Designing a nanobody against small ribosomal subunit protein bS6

This site on bS6 posed a mixed chemical problem. A strand offered backbone groups for hydrogen bonding, but its side chains mingled hydrocarbon with charge, as did those of the neighboring helices. A binder had to cover the nonpolar surface without leaving buried polar groups unpaired.

Target sequence: MRHYEVVFIVHPDQSEQVPAMVERYQTLVTGQGGAVHRLEDWGRRQLAYPIQKLVKAHYVCMNIECGQATLDELEHSFRYNDAVLRHLVIKTKKAQTSPSIMMKSVEREEARKASTEASAPAQAQ

Starting nanobody: EVQLVESGGGVVQPGGSLRLSCAASGFTFSKSVMYWYRQAAGIERELIASINSDGKANYVDSVKGRFTISRDNSENTMYLQMNSLRAEDTGLYYCAALVPVFGSRLHPSYLNYWGQGTLVTVSS

Modelled complex:
Amino acid sequence: MRHYEVVFIVHPDQSEQVPAMVERYQTLVTGQGGAVHRLEDWGRRQLAYPIQKLVKAHYVCMNIECGQATLDELEHSFRYNDAVLRHLVIKTKKAQTSPSIMMKSVEREEARKASTEASAPAQAQ
Amino acid sequence: EVQLVESGGGVVQPGGSLRLSCAASGFTFSKSVMYWYRQAAGIERELIASINSDGKANYVDSVKGRFTISRDNSENTMYLQMNSLRAEDTGLYYCAALVPVFGSRLHPSYLNYWGQGTLVTVSS
């Protein structure tokens, strides 16, 4: 069993299907004796370079512990899912126990948007 | 607050049986994936069994056929029935759960939480 960080990006038109994809991939990992230690939905984010004329994609990060056969099946599932544009797998040393730097940034962005939408233009009150 | 409390550890002879419990609180137990880990002296914690929210179980080869993971959603409790125990099964046994953490509803996140562990000793 080894630890991996798996990032996959999903066509933005398929964002509503991401919860179902996540559930399937979690079940694939746990159903073969692996574990998911952290899972983060980073939402739609700007691509550094266009992919298939797209400038945004929906990012998901999974931190898992599994054997090689499970990882191979997960990567196979990404390749045969037309909604998954790219994926990246990085071997890691141990389970992550706190939110990623990216997730903290996502949370701050969401908090700023909520505060801005809740506020009228600045006035002394 | 998420809490996982293991119990049921003890000393048992080889070939014996033991049942571990993990009492959970602070999250929606019925919707979580639960795990059992063990840690023998001098080695890293290893995953030994998992159980999905629908009750589907999985095991590593070293315990398959001897250990049975189960859950009781009405009691918020997970169990590990350990049969045909061996000296190699000696260690600290932890339960764990993948739990949704507070954050944006638009960008959910999940983290694995561990209990404190319960000691199992199989004396030879």
């Amino acid at each position: 069993m080894r630890h991996y960080e798996v990032v996959f990006i999903v066509h933005p038109d398929q964002s509503e299907q991401v919860p179902a994809m996540v559930e399937r991939y979690q079940t694939l990992v746990t159903g073969q004796g692996g574990a998911v230690h952290r899972l983060e939905d980073w939402g739609r984010r700007q691509l550094a370079y266009p992919i298939q004329k797209l400038v945004k994609a929906h990012y998901v990060c999974m931190n898992i512990e599994c054997g090689q056969a499970t990882l191979d099946e997960l990567e196979h599932s990404f390749r045969y899912n037309d909604a998954v544009l790219r994926h990246l797998v990085i071997k890691t040393k141990k389970a992550q126990t706190s939110p990623s730097i990216m997730m903290k940034s996502v949370e701050r962005e969401e908090a700023r948007k909520a505060s801005t939408e809740a506020s009228a233009p600045a006035q002394a009150q | 607050e998420v809490q996982l409390v293991e119990s049921g550890g003890g000393v048992v002879q080889p070939g014996g049986s033991l049942r571990l419990s993990c009492a959970a609180s602070g999250f929606t137990f019925s919707k979580s994936v639960m795990y059992w880990y063990r840690q023998a002296a001098g080695i890293e914690r290893e995953l030994i069994a998992s159980i999905n929210s629908d009750g589907k179980a999985n095991y590593v080869d070293s315990v398959k056929g001897r250990f049975t993971i189960s859950r009781d959603n009405s009691e918020n409790t997970m169990y590990l029935q350990m049969n045909s125990l061996r000296a190699e099964d000696t260690g600290l046994y932890y339960c764990a759960a993948l739990v949704p953490v507070f954050g944006s509803r638009l960008h959910p996140s999940y983290l694995n939480y561990w209990g404190q562990g319960t000691l199992v000793t199989v004396s030879s």

All structures and effects on binding described here were computed with a model, and none was measured. Residues are numbered sequentially along each chain, not by an antibody scheme.

In the starting design, CDR3 ran along the target strand, with binder P108, Y110 and N112 pairing backbone to backbone with target D41, L39 and H37, respectively. CDR1, CDR2 and framework residues met the target between T30 and H37. Each variant was made from the best design so far, the incumbent, and compared with it. Mutations were carried forward only when a variant became the incumbent.

Y35I replaced a CDR1 tyrosine that lay against target T30 and A35 and hydrogen-bonded to the backbone of V36. It was predicted to impair binding severely. The model could not place this variant reliably, so its contacts were unknown, but isoleucine lacks both the reach and the hydroxyl that the tyrosine had used.

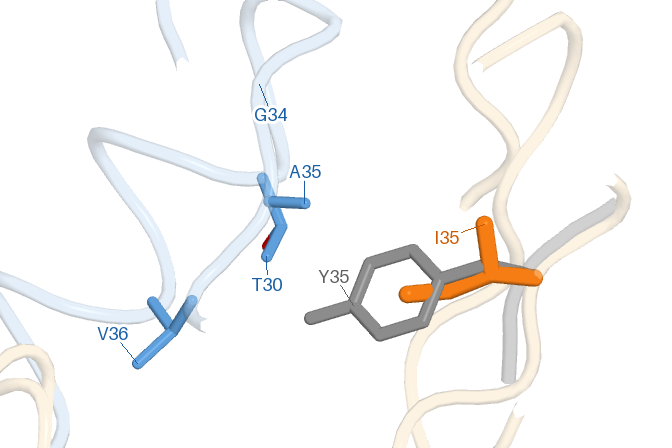
Y35I laid onto the earlier pose near target T30, A35 and V36, with the old side chain gray, the new one orange and target residues blue. These views use one predicted model apiece and draw its polar contacts as dashes; the description keeps to bonds found in a majority of the models.

P108D changed the CDR3 proline that rested on target D41 and paired with its backbone. The mutation was predicted to be tolerated, with no real gain, and the incumbent stayed. Aspartate gave up the packing but kept the backbone bond, suggesting that the proline ring had contributed little.

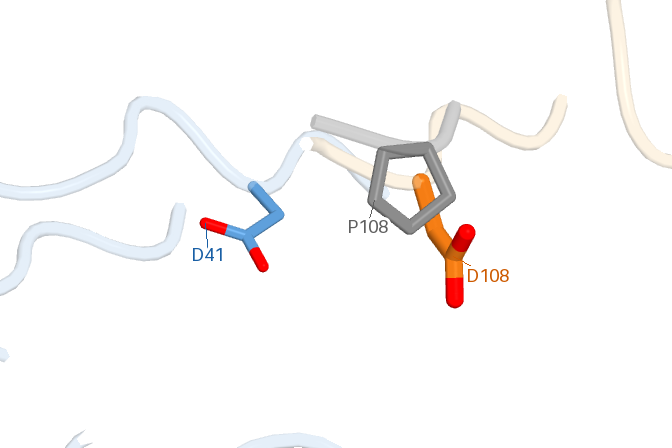
P108D beside target D41.

F102G and P108F were made together in CDR3, where F102 only grazed target E107 and P108 sat against D41. The pair was predicted to improve binding, and this variant became the incumbent. G102 remained marginal, while F108 kept the backbone bond and spread over target V18, V22, L39, E40 and D41. Covering the nonpolar patch between helix and strand was the likely benefit, although neither mutation was tested alone.

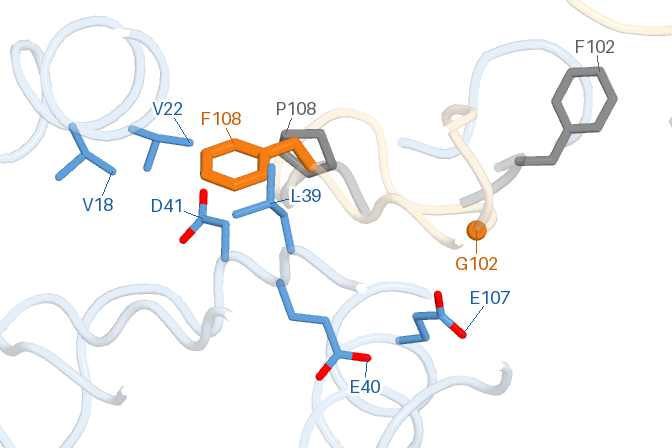
P108F and F102G with target V18, V22, L39, D41 and E107.

L98I, F108E and S109R altered CDR3 residues that touched, respectively, target V36 and H37, the patch around V22, and M103. By the model, this variant was far less likely to bind. I98 contacted target V36, R38 and L39, and R109 formed a salt bridge with target E107, but E108 held only a backbone hydrogen bond to D41. Losing the aromatic cover probably cost more than the salt bridge returned.

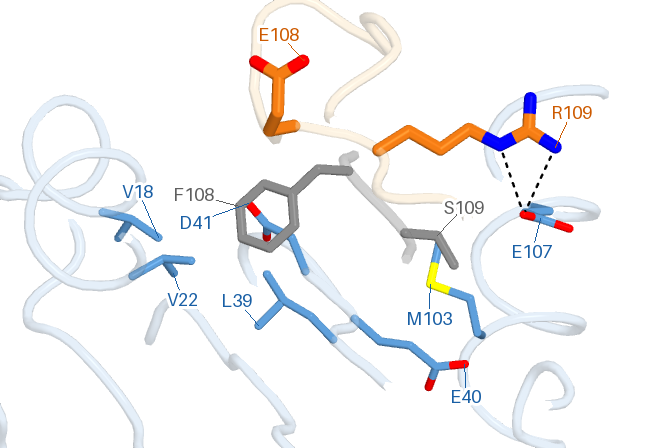
F108E and S109R with target V18, V22, D41, M103 and E107.

H107S replaced a CDR3 histidine that lay against target D41, V106 and E110, hydrogen-bonding to E110 and the D41 backbone. The mutation was predicted to be highly damaging. Serine retained only the packing against D41, and binder F108 lost target V18. The histidine appeared to bridge the target's strand and helix in a way that the shorter serine could not.

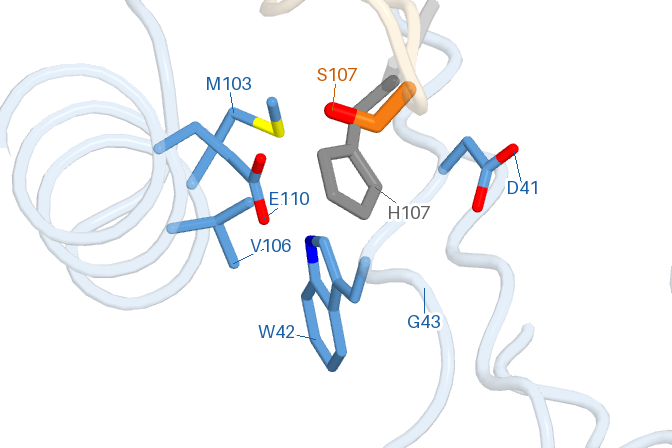
H107S among target D41, V106 and E110.

N52Y in CDR2 came with S104Y and R105G in CDR3. N52 had hydrogen-bonded to target T30, S104 had brushed target E110, and R105 had no lasting partner. The combination was predicted to impair binding. Y52 bonded to target T27 and Y104 lay against target E107, E110 and A111, but the nanobody shifted, and its Y35 lost target A35 and V36. The new contacts may not have repaid that loss.

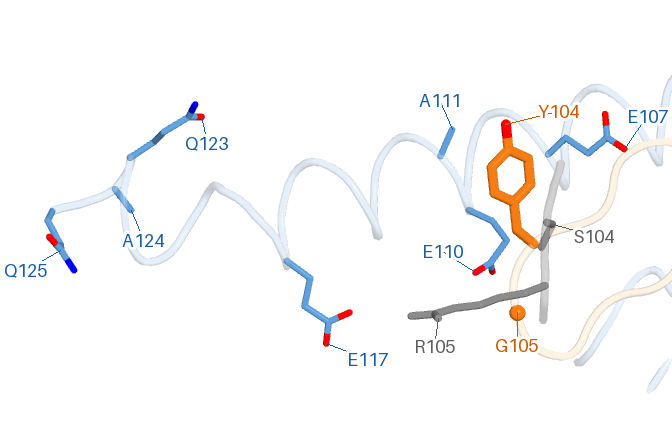
S104Y and R105G with target E107, E110 and A111.

V33H, N58H and R105F changed a residue in each CDR. V33 had lightly touched target Q26 and T30, N58 had bonded to the T30 backbone and rested on G31, and R105 had no stable contact. Predicted binding was greatly impaired. In a shifted pose, H33 skimmed target E23 and Q26, while H58 and F105 found no steady partner. Binder Y35 again lost its hold on the strand, a plausible cost that could not be traced to any one mutation.

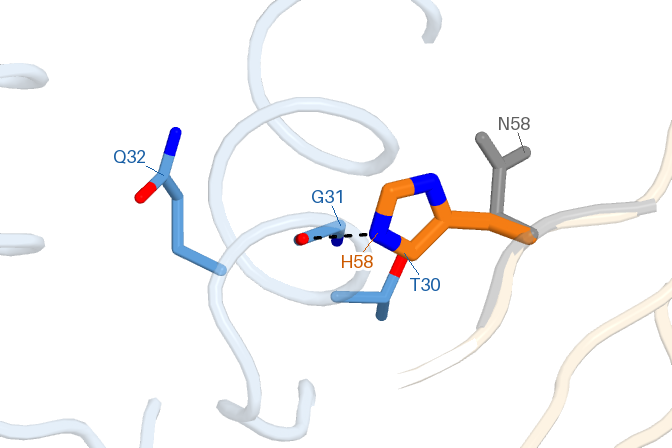
N58H near target T30, G31 and Q32, with the old binder laid onto the new pose.

N112T changed a CDR3 asparagine that met target H37 through packing, backbone pairing and a side-chain hydrogen bond. It was predicted to be advantageous and joined the incumbent. Threonine kept the pairing and packing while its hydroxyl bonded to the H37 backbone, and binder Y37 gained a hydrogen bond to target H37. Beta-branched residues favor extended backbones, which may have helped threonine lie along the strand.

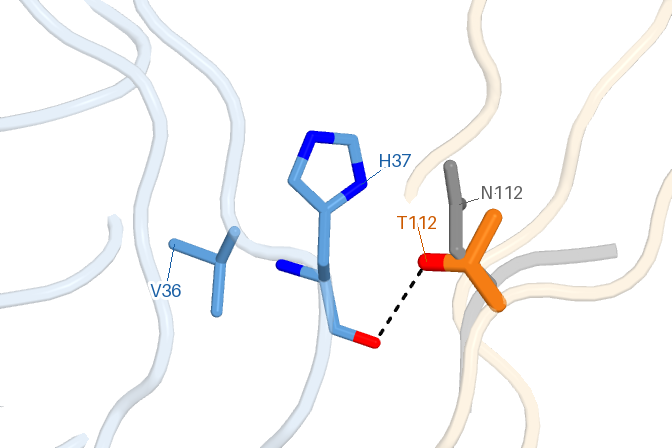
N112T alongside target V36 and H37.

Y35F and H107L altered binder side chains that bonded to the target backbone, Y35 at V36 and H107 at D41. Together they were predicted to be very damaging. F35 lay against target T30 and A35, and L107 against V106 and E110, with its own backbone bonding to D41. Both side-chain hydrogen bonds were gone, suggesting that nonpolar contact was a poor substitute at one or both positions.

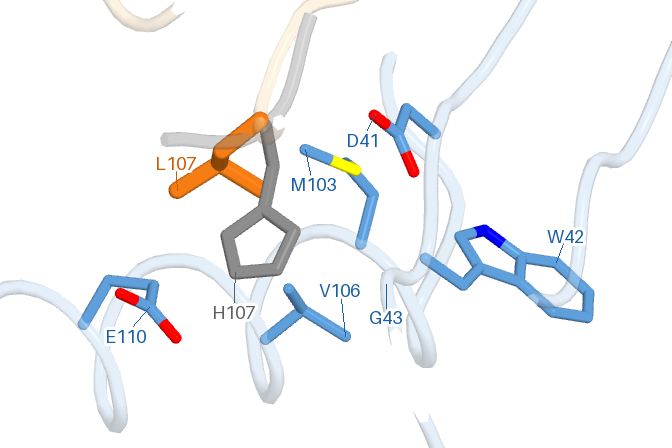
H107L with target D41, V106 and E110.

H107S was next made in the incumbent carrying T112, where the histidine touched target D41 and V106 and bonded to the D41 backbone. The model rated the variant less likely to bind. Serine hydrogen-bonded to target E110 but let go of D41, and nearby CDR3 residues lost target V18, M103 and T97. A bond to the helix apparently did not replace the attachment to the strand.

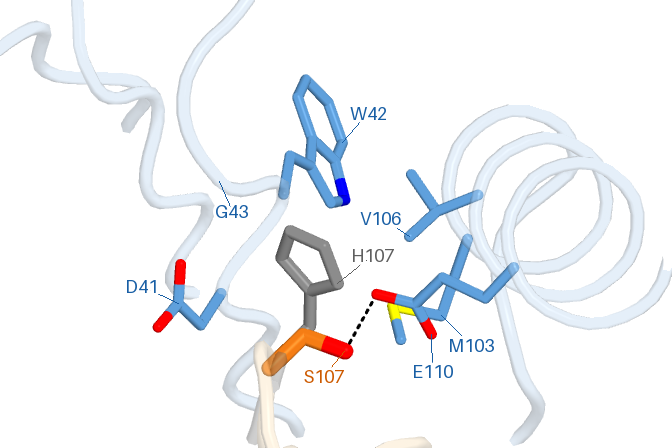
H107S with target D41, M103, V106 and E110.

N52L and T112K replaced the binder asparagine bonded to target T30 and the threonine seated on target H37. A large impairment of binding was predicted. L52 rested on T30 without a hydrogen bond, and K112 kept the backbone pairing but bonded to the H37 side chain. Binder Y37 and N58 lost their bonds to target H37 and T30. Disruption of this polar network was a possible cause, with the share of each mutation unresolved.

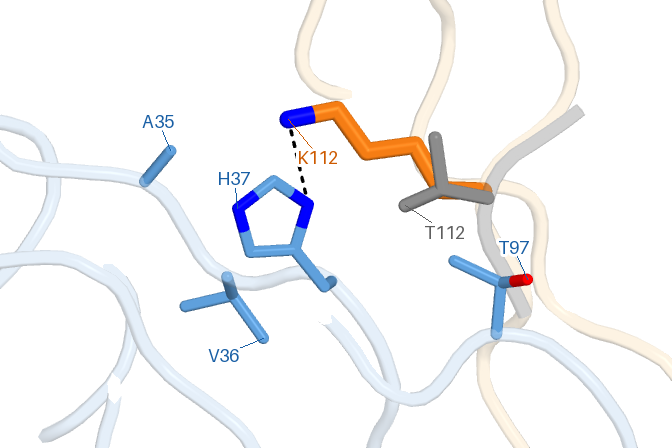
T112K with target A35, V36, H37 and T97.

F108V and S109D changed the binder ring covering target V18, V22 and L39 and the serine touching target M103. This variant was less likely to bind, by the model. V108 made only glancing contact with target L39 and lost its backbone pairing, while D109 bonded to the target backbone at D41. Valine was probably too short to span the patch, though the aspartate may also have mattered.

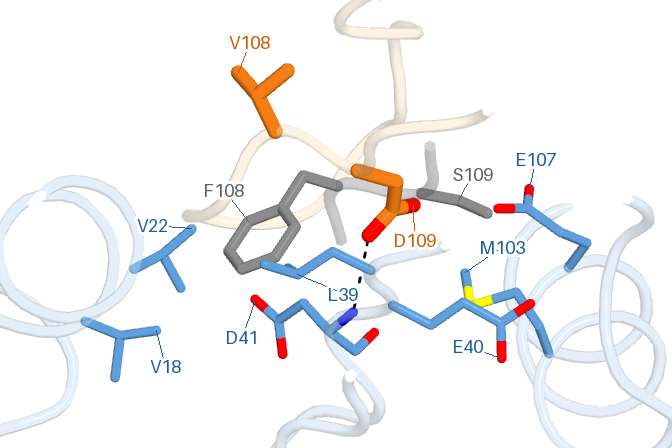
F108V and S109D with target V18, V22, L39, D41 and M103.

H107G removed the binder side chain that touched target V106 and bonded to the D41 backbone. It was predicted to be damaging. Glycine scarcely reached D41, and neighboring F108 lost its packing against target V18 and D41. The missing hydrogen bond and added flexibility may both have loosened the loop.

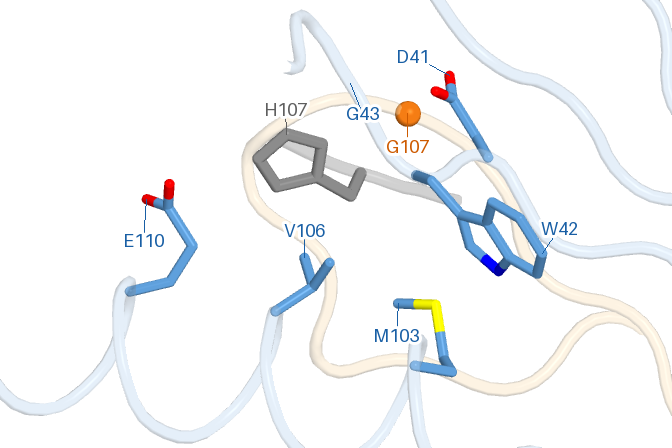
H107G near target D41, V106 and E110.

H107F put a different aromatic ring in place of the same histidine, between target D41 and V106. The model predicted that it would impair binding. Phenylalanine contacted target D41, V106 and E110 but made no hydrogen bond. Taken with serine and glycine, this suggested that the position needed a polar group able to reach the D41 backbone, and that bulk alone was insufficient.

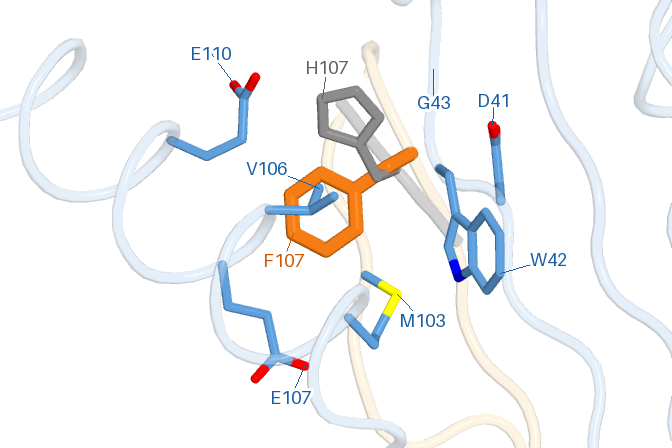
H107F among target D41, V106, E107 and E110.

A57T in CDR2 was combined with L98F and P100R in CDR3. L98 had touched target V36 and H37, whereas A57 and P100 had no persistent contact. The set was predicted to improve binding and was carried forward as the incumbent. F98 extended across target Q26, V36, H37, R38 and L39, while T57 and R100 stayed off the interface. Binder Y37 also gained packing against target H37 and E65, and binder N58 bonded to the G31 backbone. The larger ring was the most direct explanation, but indirect effects of the other mutations could not be excluded.

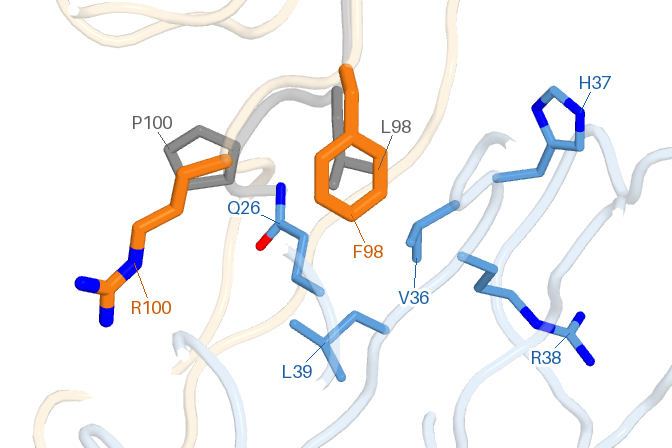
L98F and P100R with target Q26, V36, H37, R38 and L39.

Y35P, F98H and R105I changed the binder tyrosine bonded to target V36, the ring lying between target Q26 and the strand, and an arginine with no regular partner. The combination was predicted to be severely damaging. No reliable pose emerged, so contacts could not explain the result. Proline may have distorted the nanobody's own strand as well as removing the tyrosine's hydrogen bond.

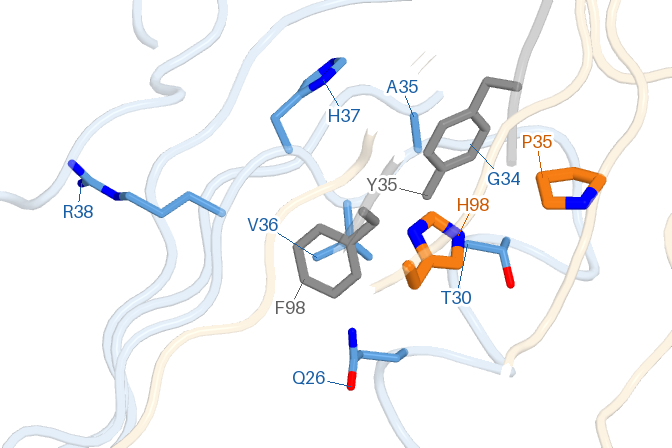
F98H and Y35P with target Q26, T30, A35, V36 and H37.

The best design overall carried A57T, L98F, P100R, F102G, P108F and N112T. By the model, it was far more likely to bind than the starting nanobody, and its interface was predicted with confidence.

Final nanobody: EVQLVESGGGVVQPGGSLRLSCAASGFTFSKSVMYWYRQAAGIERELIASINSDGKTNYVDSVKGRFTISRDNSENTMYLQMNSLRAEDTGLYYCAAFVRVGGSRLHFSYLTYWGQGTLVTVSS

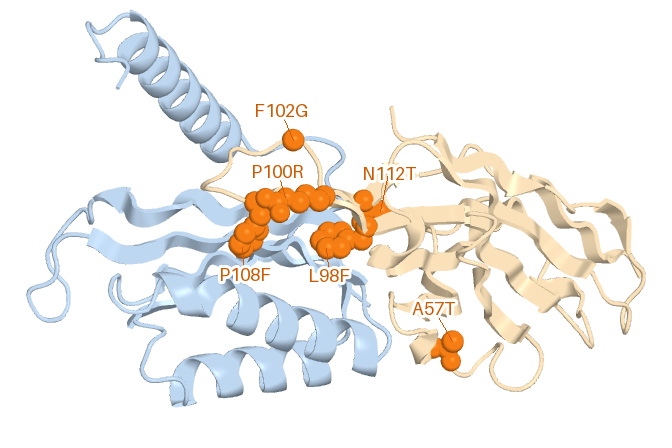
The whole final complex, with the target pale blue, the binder pale orange and side chains that differ from the start as orange spheres.

The predictions favored a binder whose CDR3 backbone paired with target D41, L39 and H37 through positions 108, 110 and 112, with threonine preferred to asparagine at 112. They also favored designs with broad nonpolar rings beside that pairing: F108 over target V18, V22 and L39, and F98 between target Q26 and the strand, although each arrived with other mutations. Binder Y37 and W114 supported the interface at target H37, as did N58 at target G31.

The model also preferred side chains that could both pack and hydrogen-bond to the target backbone, namely tyrosine at binder position 35 for target V36 and histidine at 107 for target D41. The changes it disfavored were replacing either of these, combinations that traded F108 for a small or charged residue, and combinations that put larger or less polar side chains at binder N52 or N58. Extra contacts with the target helix around E107 and E110 did not rescue predicted binding when the hold on the strand was weakened.